Side-chain swaps in a minibinder against a BLUF domain-containing protein

The target is a BLUF domain-containing protein from Campylobacterales.

Target sequence (possibly one domain of the protein): MKQMIYASTATQTVNFDVIQKILTQCVANNNEFGISGMMIFDGKQFLQCIEGNEAEVNQLQKNIFSDPRHQDIHVIGEKEITVRVFSQWCMGYLNNERAIRQVFLDVSGSEEYALSTLSYEKAKLILLKLSYMI

Starting minibinder, 68 residues: QVFSLRLRLDPDGSIEFGIRPSPYDPENEEAAEALLAKLENSGDSENTRFLIQALRWFLEQYRAYRSQ

This is the structural model for those sequences.
């Protein structure tokens, strides 16, 4: 199986219409391809982990990278995995900016907030800790 | 298999949600329908509009997957 984590910048306001489209795609991807994951939005940037079968993750990556709803995509990393971290989710989502910034500080030890500078393991841990708040 | 939706609006206006694979449960569909009807009859607010949109989406998706 493959796991990947990326950060990106939204190109538009993230309102319910945008969220609804994301949710619909996440449900379909889980039902058809067994994709699981976790996503956060801090008011400007996304951080997302996706995991599943390698072929399906690779195809989803292509679709994500061509999506005009975000830009400045930075791949934090990709890993072969034998055990999923977010298998309980089709997709988790959290946009509590205060919680995101606090967990970032706790995990990274940095007062300079920057999602794209995270190591893979710190990005994964941040997403995992935030997923427990849902 | 269908899904469940967990949705929370915090007092500061932040949103948390999770979509999980779940066995079909007609009580979830019924509860969502009842809540939607209640909210559609209440006063208009930003939070109420958001909840109405989320419940309509949930019911549309839930019924579509249930019928497969």
């Amino acid at each position: 199986m493959k796991q990947m984590i990326y950060a990106s910048t939204a190109t538009q306001t993230v309102n319910f219409d945008v969220i609804q489209k994301i949710l619909t795609q996440c449900v379909a991807n889980n039902n058809e391809f067994g994709i699981s994951g976790m996503m956060i939005f801090d008011g400007k940037q996304f951080l997302q982990c996706i995991e599943g079968n390698e072929a399906e993750v690779n195809q989803l990556q292509k679709n994500i990278f061509s999506d005009p709803r975000h830009q400045d995509i930075h791949v934090i990393g990709e890993k072969e995995i034998t055990v999923r971290v977010f298998s309980q989710w089709c997709m988790g989502y959290l946009n509590n900016e205060r919680a995101i910034r606090q967990v970032f500080l706790d995990v990274s030890g940095s007062e300079e907030y920057a999602l794209s500078t995270l190591s893979y393991e710190k990005a994964k841990l941040i997403l995992l800790k935030l997923s427990y708040m849902i | 298999q269908v899904f469940s939706l967990r949705l929370r609006l915090d007092p500061d206006g932040s949103i948390e949600f999770g979509i999980r694979p779940s066995p079909y449960d007609p009580e979830n569909e019924e509860a969502a329908e009842a809540l939607l009807a209640k909210l559609e009859n209440s006063g208009d607010s930003e939070n109420t509009r958001f909840l109405i949109q989320a419940l309509r989406w949930f019911l549309e998706q839930y019924r579509a997957y249930r019928s497969q």

All structures and binding outcomes here are computed rather than measured.

Design 1. When the binder swap glutamate 16 to aspartate goes into the starting design, our first template, predicted binding is essentially unchanged. This residue on the second strand still rests against target Leu94, but trades its hydrogen bond with target Asn96 for one to the backbone of Asn95. Binder Ile15 loses a backbone hydrogen bond to that same Asn95, and binder Arg6 stops packing against target Ile134. The shorter acid brings no net benefit, so the template stays.

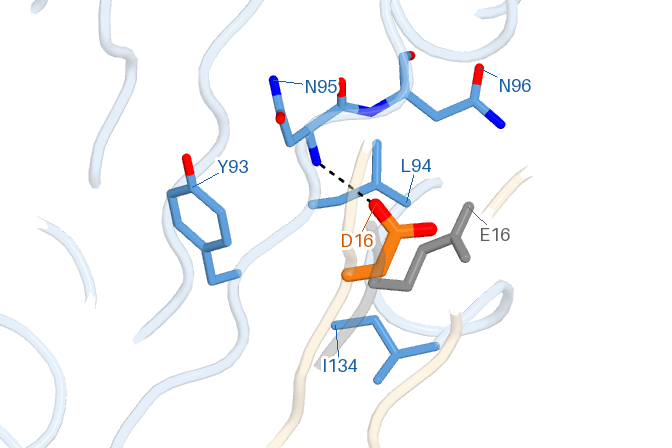
Glutamate 16 to aspartate, with the old side chain in gray, the new one in orange, and target residues including Leu94, Asn95 and Asn96 in blue. Only one of the repeated predictions is pictured each time, with dashes for its possible hydrogen bonds; the text counts only contacts that most of the models share.

Design 2. The phenylalanine 3 to tyrosine variant seems, in the prediction, to bind more strongly than the template. On the first strand, the phenylalanine touches only target Val27. Tyrosine keeps that contact, reaches target Asn31 and Cys90, and hydrogen bonds to Asn30 and the backbone of Asn31. A ring tipped with a hydroxyl likely suits this patch, where nonpolar surface lies beside polar amides. This becomes the template.

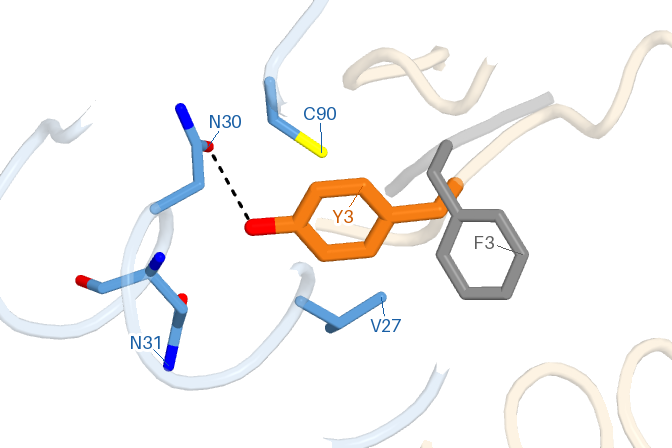
Phenylalanine 3 to tyrosine, with target Val27, Asn30, Asn31 and Cys90.

Design 3. Glutamate 16 to alanine gives a predicted gain in affinity. In the current template the glutamate lies against target Leu94 without making a hydrogen bond, whereas alanine touches both Leu94 and Ile134. A methyl group probably fits between these hydrophobic target residues better than a charge with no partner. Alanine is carried forward.

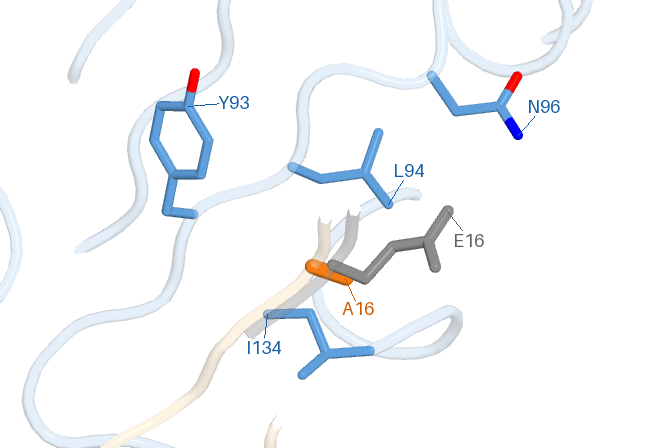
Glutamate 16 to alanine, with target Tyr93, Leu94, Asn96 and Ile134.

Design 4. When glutamine 53 to glycine is introduced, modelled binding stays about the same. Neither residue makes a lasting target contact from this spot on the binder's second helix, so there appears to be little to lose at the interface. The template keeps its glutamine.

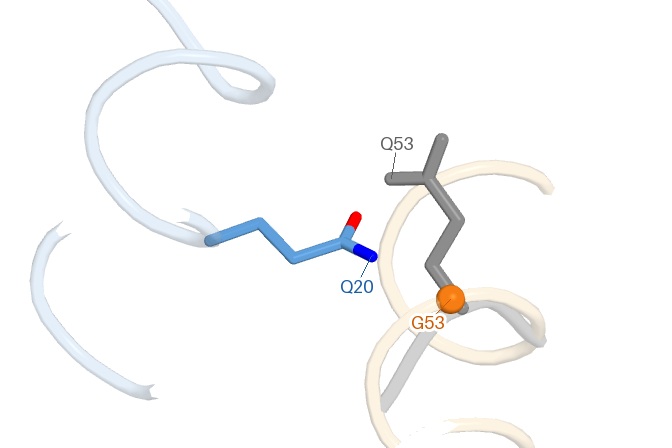
Glutamine 53 to glycine, with target Gln20.

Design 5. The variant combining arginine 8 to glutamine, alanine 16 to valine and arginine 20 to isoleucine is predicted to bind less strongly than the template. Binder Arg8 hydrogen bonds to the backbone of target Met133 and Ile134, while glutamine only grazes Met133. Binder Ile20 still contacts target Trp89 but lacks the arginine's bond to the Gln88 backbone. Valine keeps alanine's partners, and binder Arg6 loses its packing with target Ile134. The missing hydrogen bonds are a plausible cause, though no single swap can be blamed. None is kept.

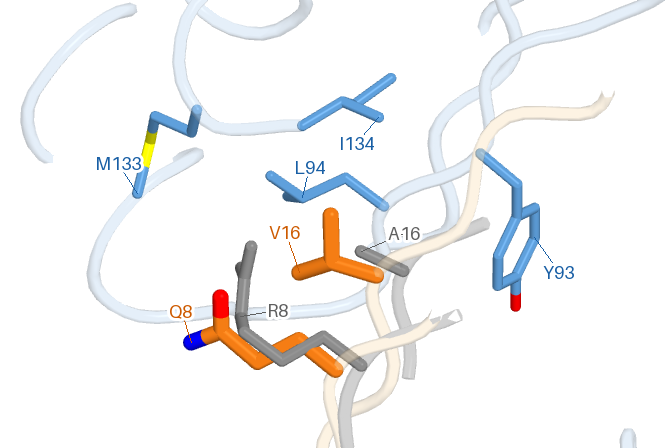
Alanine 16 to valine and arginine 8 to glutamine, with target Leu94, Met133 and Ile134.

Design 6. Isoleucine 15 to valine, proline 21 to glycine and phenylalanine 50 to tyrosine together give a predicted loss of affinity. Valine preserves the backbone bonds to target Asn95 and adds contact with target Ile19, and binder Tyr3 gains a hydrogen bond to target Asn31. However, glycine gives up most of proline's contact with target Cys90, and binder Tyr50 holds target Phe16 but loses Ile19. Thinner packing and a more flexible strand may outweigh the gains. The template stands.

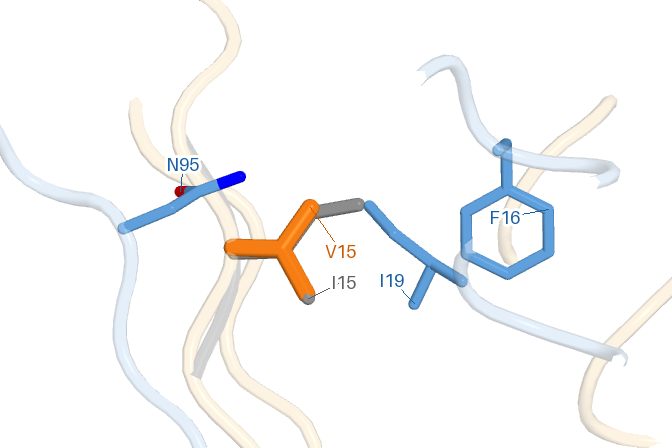
Isoleucine 15 to valine, with target Phe16, Ile19 and Asn95.

Design 7. When tyrosine 3 to isoleucine, isoleucine 15 to leucine and alanine 16 to arginine go in together, predicted binding weakens. Binder Ile3 touches only target Val27, giving up Asn30, Asn31 and Cys90. Leucine keeps the backbone bonds to target Asn95, and arginine retains alanine's contacts while adding a hydrogen bond to the target Met133 backbone. The contacts point toward position 3, but this design does not isolate it. All three swaps are dropped.

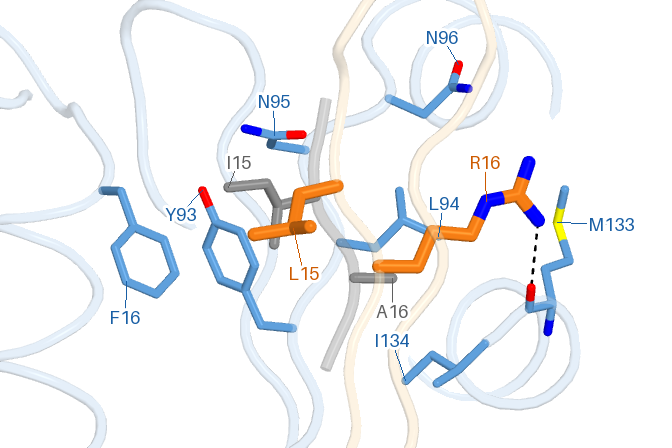
Isoleucine 15 to leucine and alanine 16 to arginine, with target Leu94, Asn95, Met133 and Ile134.

Design 8. The variant with arginine 6 to isoleucine and glycine 18 to tryptophan appears, as modelled, to bind less strongly than the template. Binder Arg6 lies against target Trp89 and Ile134 and hydrogen bonds to the latter's backbone, while isoleucine makes no stable contact. On the second strand, tryptophan replaces glycine's glancing contacts with packing against target Trp89, Ser131 and Ile134. Either losing the arginine or accommodating the bulky ring could be the cost. Neither swap is kept.

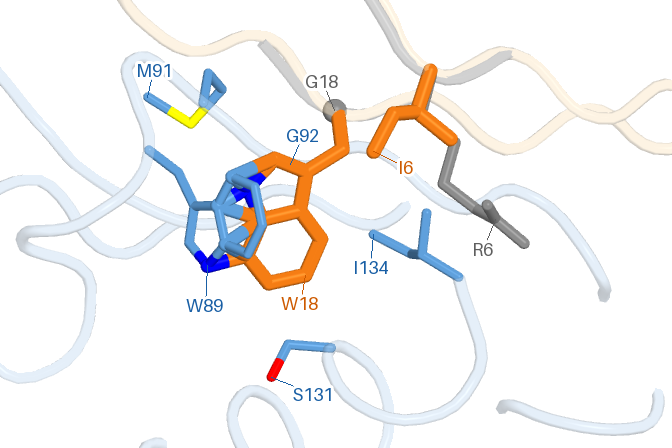
Glycine 18 to tryptophan and arginine 6 to isoleucine, with target Trp89, Ser131 and Ile134.

Design 9. Tyrosine 3 to asparagine gives a large predicted loss of affinity. Asparagine retains only target Val27, with no contact to Cys90 and no hydrogen bonds to Asn30 or Asn31. Polarity alone is apparently not enough: the ring probably supplies both packing surface and the reach to place a hydroxyl by those target residues. Tyrosine stays.

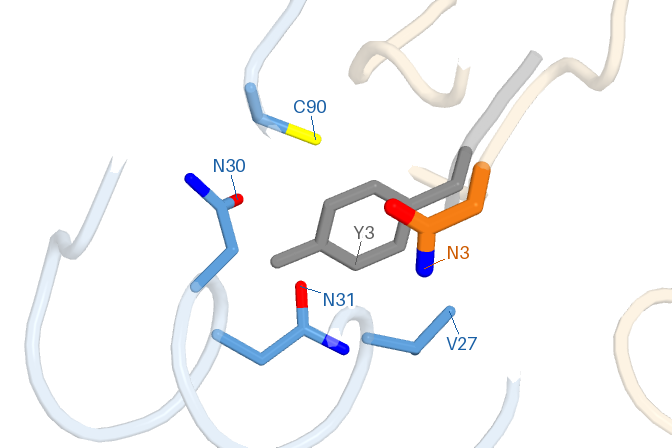
Tyrosine 3 to asparagine, with target Val27, Asn30, Asn31 and Cys90.

Design 10. When glycine 18 to aspartate and phenylalanine 50 to isoleucine are introduced, predicted binding improves. Aspartate settles against target Trp89, which glycine only brushes, while binder Arg6 loses its contact with that ring. Binder Ile50 keeps target Phe16 but loses Ile19, and nearby binder Gln53 gains a hydrogen bond to target Asp17. The benefit could come from the strand, the helix or both. Both swaps enter the template.

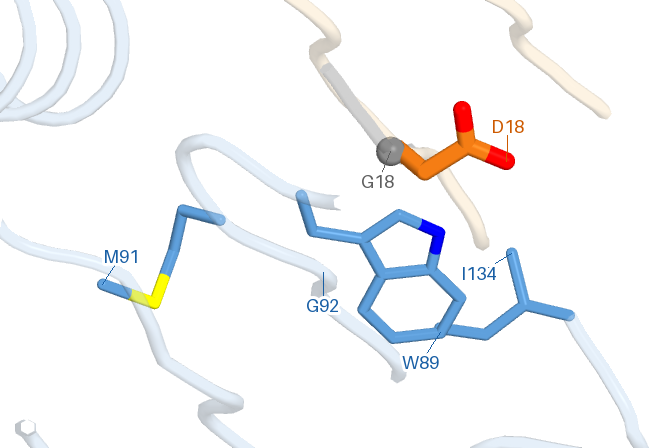
Glycine 18 to aspartate, with target Trp89, Met91, Gly92 and Ile134.

Design 11. The alanine 54 to valine variant is expected to bind less strongly than the template. Alanine, on the second helix, sits against target Phe16, but valine loses that contact and only skims target Leu23. Elsewhere the binder gains contacts with target Asn96 and Ile134, while its Tyr3 loses the hydrogen bonds to target Asn30 and Asn31. The branched side chain may be too bulky here, shifting how the binder sits. Alanine stays.

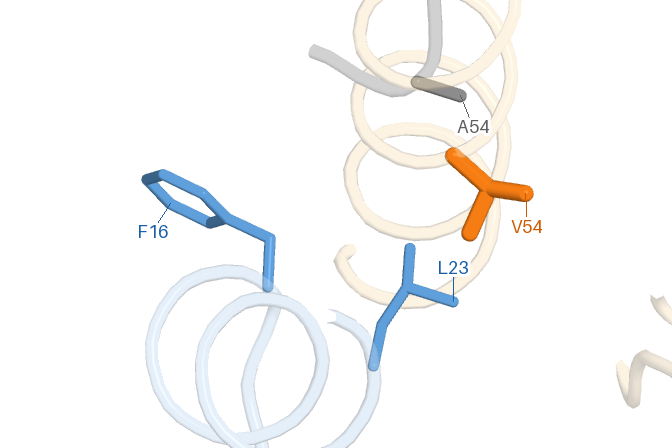
Alanine 54 to valine, with target Phe16 and Leu23.

Design 12. Arginine 6 to glutamate with glutamine 53 to glycine lowers predicted affinity. Glutamate cannot donate the arginine's hydrogen bond to the target Ile134 backbone and finds no other lasting partner. Binder Gln53 now touches target Phe16 and hydrogen bonds to Asp17 and Gln20, whereas glycine offers only a backbone bond to Gln20. Binder Trp57 also loses target Gln20, although binder Leu5 picks up target Leu23. Both swaps remove interactions, so either may contribute, and neither is kept.

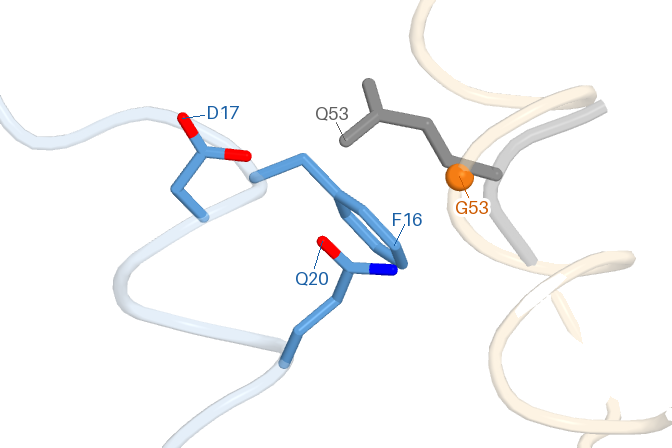
Glutamine 53 to glycine, with target Phe16, Asp17 and Gln20.

Design 13. When arginine 8 to methionine, isoleucine 19 to leucine and serine 67 to alanine are introduced, computed binding improves. Methionine exchanges a hydrogen bond to the target Met133 backbone for packing against target Ile134, which binder Ala16 no longer touches. Leucine keeps the same contacts with target Leu23, Val27 and Cys90 and the backbone pairing with Cys90 and Met91. Position 67 stays off the interface. Binder Leu5, Leu7 and Ile15 newly meet target Leu23, Phe16 and Ile19, respectively, suggesting a closer hydrophobic fit that cannot be assigned to one swap. All three are carried forward.

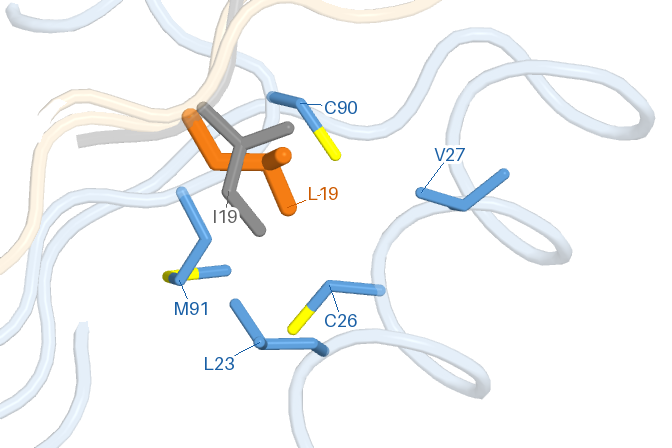
Isoleucine 19 to leucine, with target Leu23, Val27, Cys90 and Met91.

Design 14. On this template, the alanine 54 to valine variant is predicted to bind far less strongly. Firm contact with target Phe16 gives way to faint contacts with Phe16, Ile19 and Leu23. Binder Leu7 and Ile15 lose their new packing, and binder Asp18 loses a hydrogen bond to target Trp89 while gaining contact with Ile134. As in design 11, the likely reading is that there is little room at this position. The swap is dropped.

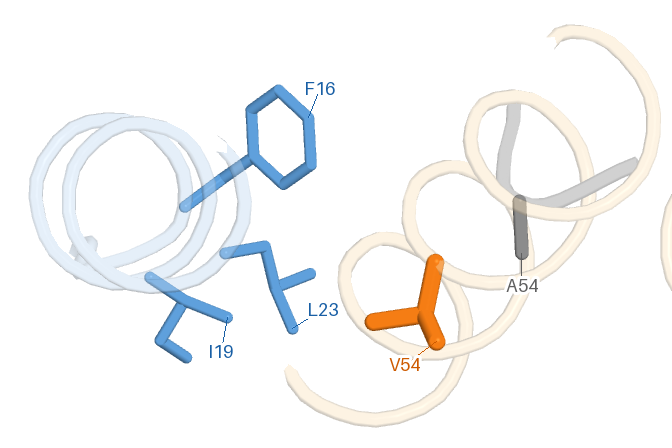
Alanine 54 to valine, with target Phe16, Ile19 and Leu23.

Design 15. Aspartate 18 to glycine brings a predicted loss of affinity. The aspartate both packs against and hydrogen bonds to target Trp89, plausibly through the indole NH, while glycine hardly reaches it. Binder Arg6 and Arg20 gain contacts, but binder Leu7, Ser14 and Phe17 lose some. This reversal isolates one swap from design 10 and supports a contribution from aspartate, at least in the present template, where it stays.

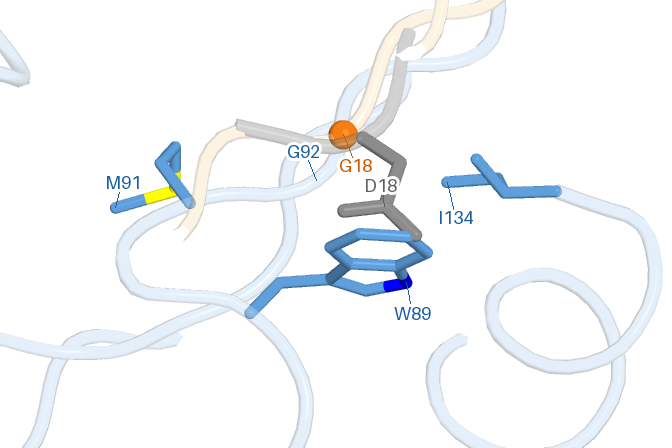
Aspartate 18 to glycine, with target Trp89, Met91, Gly92 and Ile134.

Design 16. When glutamine 53 to glycine goes alone into this template, predicted binding is greatly weakened. The side chain's contacts with target Phe16, Asp17 and Gln20 are replaced by just a backbone bond to Gln20, and binder Leu7, Ile15 and Phe17 each lose some packing. The same swap is neutral in design 4, where the glutamine has no lasting partner, so its value seems to depend on whether the rest of the binder positions it against the target. Glutamine stays.

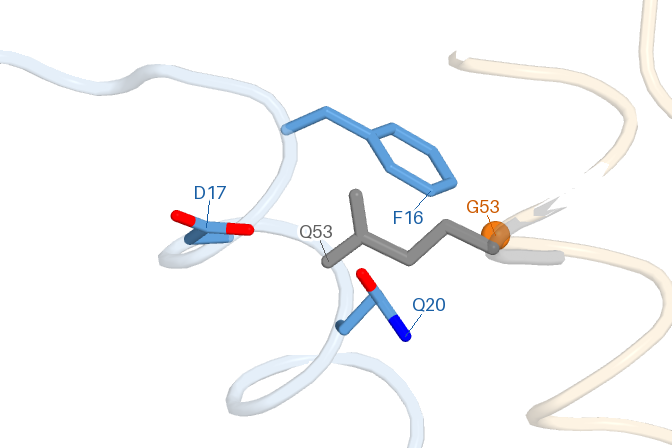
Glutamine 53 to glycine, with target Phe16, Asp17 and Gln20.

Design 17. The alanine 64 to glutamate variant seems, by prediction, to bind far less strongly than the template. Neither residue has a stable target contact from this part of the second helix, yet binder Phe17 loses target Met91 and binder Asp18 loses its hydrogen bond to target Trp89. The local contacts do not explain so large a drop. The template is unchanged.

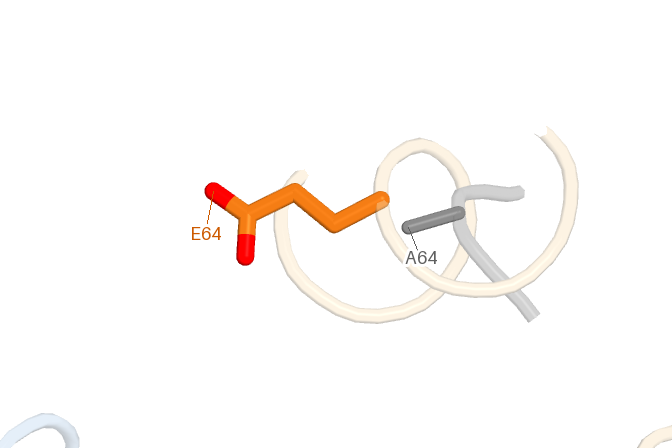
Alanine 64 to glutamate, with no target residue close enough to draw.

The best overall is design 13, which has a confidently modelled interface and is predicted to bind far better than the start. It carries Tyr3, Met8, Ala16, Asp18, Leu19, Ile50 and Ala67 in place of the original residues.

Final sequence: QVYSLRLMLDPDGSIAFDLRPSPYDPENEEAAEALLAKLENSGDSENTRILIQALRWFLEQYRAYRAQ

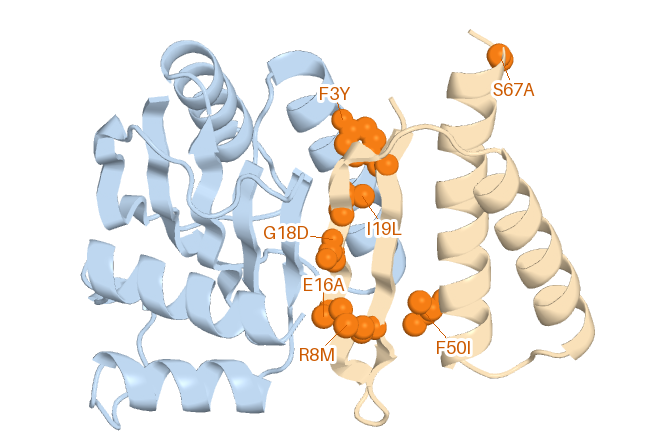
The final complex, with the target in pale blue, the binder in pale orange and the side chains that differ from the start as orange spheres.

So what does this target want? The predictions favor a binder strand that pairs its backbone, at positions 15, 17 and 19, with the target stretch from Cys90 to Asn95. Beside that pairing, hydrophobic binder residues, including Phe17, Leu19, Ile50 and Trp57, cover the target helix face of Phe16, Ile19, Leu23 and Val27. Around this core, the predictions favor polar groups that reach a specific target partner: tyrosine at 3 for Asn30 and Asn31, aspartate at 18 for Trp89, and glutamine at 53 for Asp17 and Gln20. Alanine is favored at binder positions 16 and 54, against target Leu94 and Phe16 respectively. Binder Arg6, Met8 and Arg20 look worth keeping, though that evidence comes only from combined swaps.

The predictions argue against losing the ring at binder position 3, putting valine at 54, or cutting an engaged side chain at 18 or 53 back to glycine. They also disfavor glutamate at 64, even though it sits away from the target.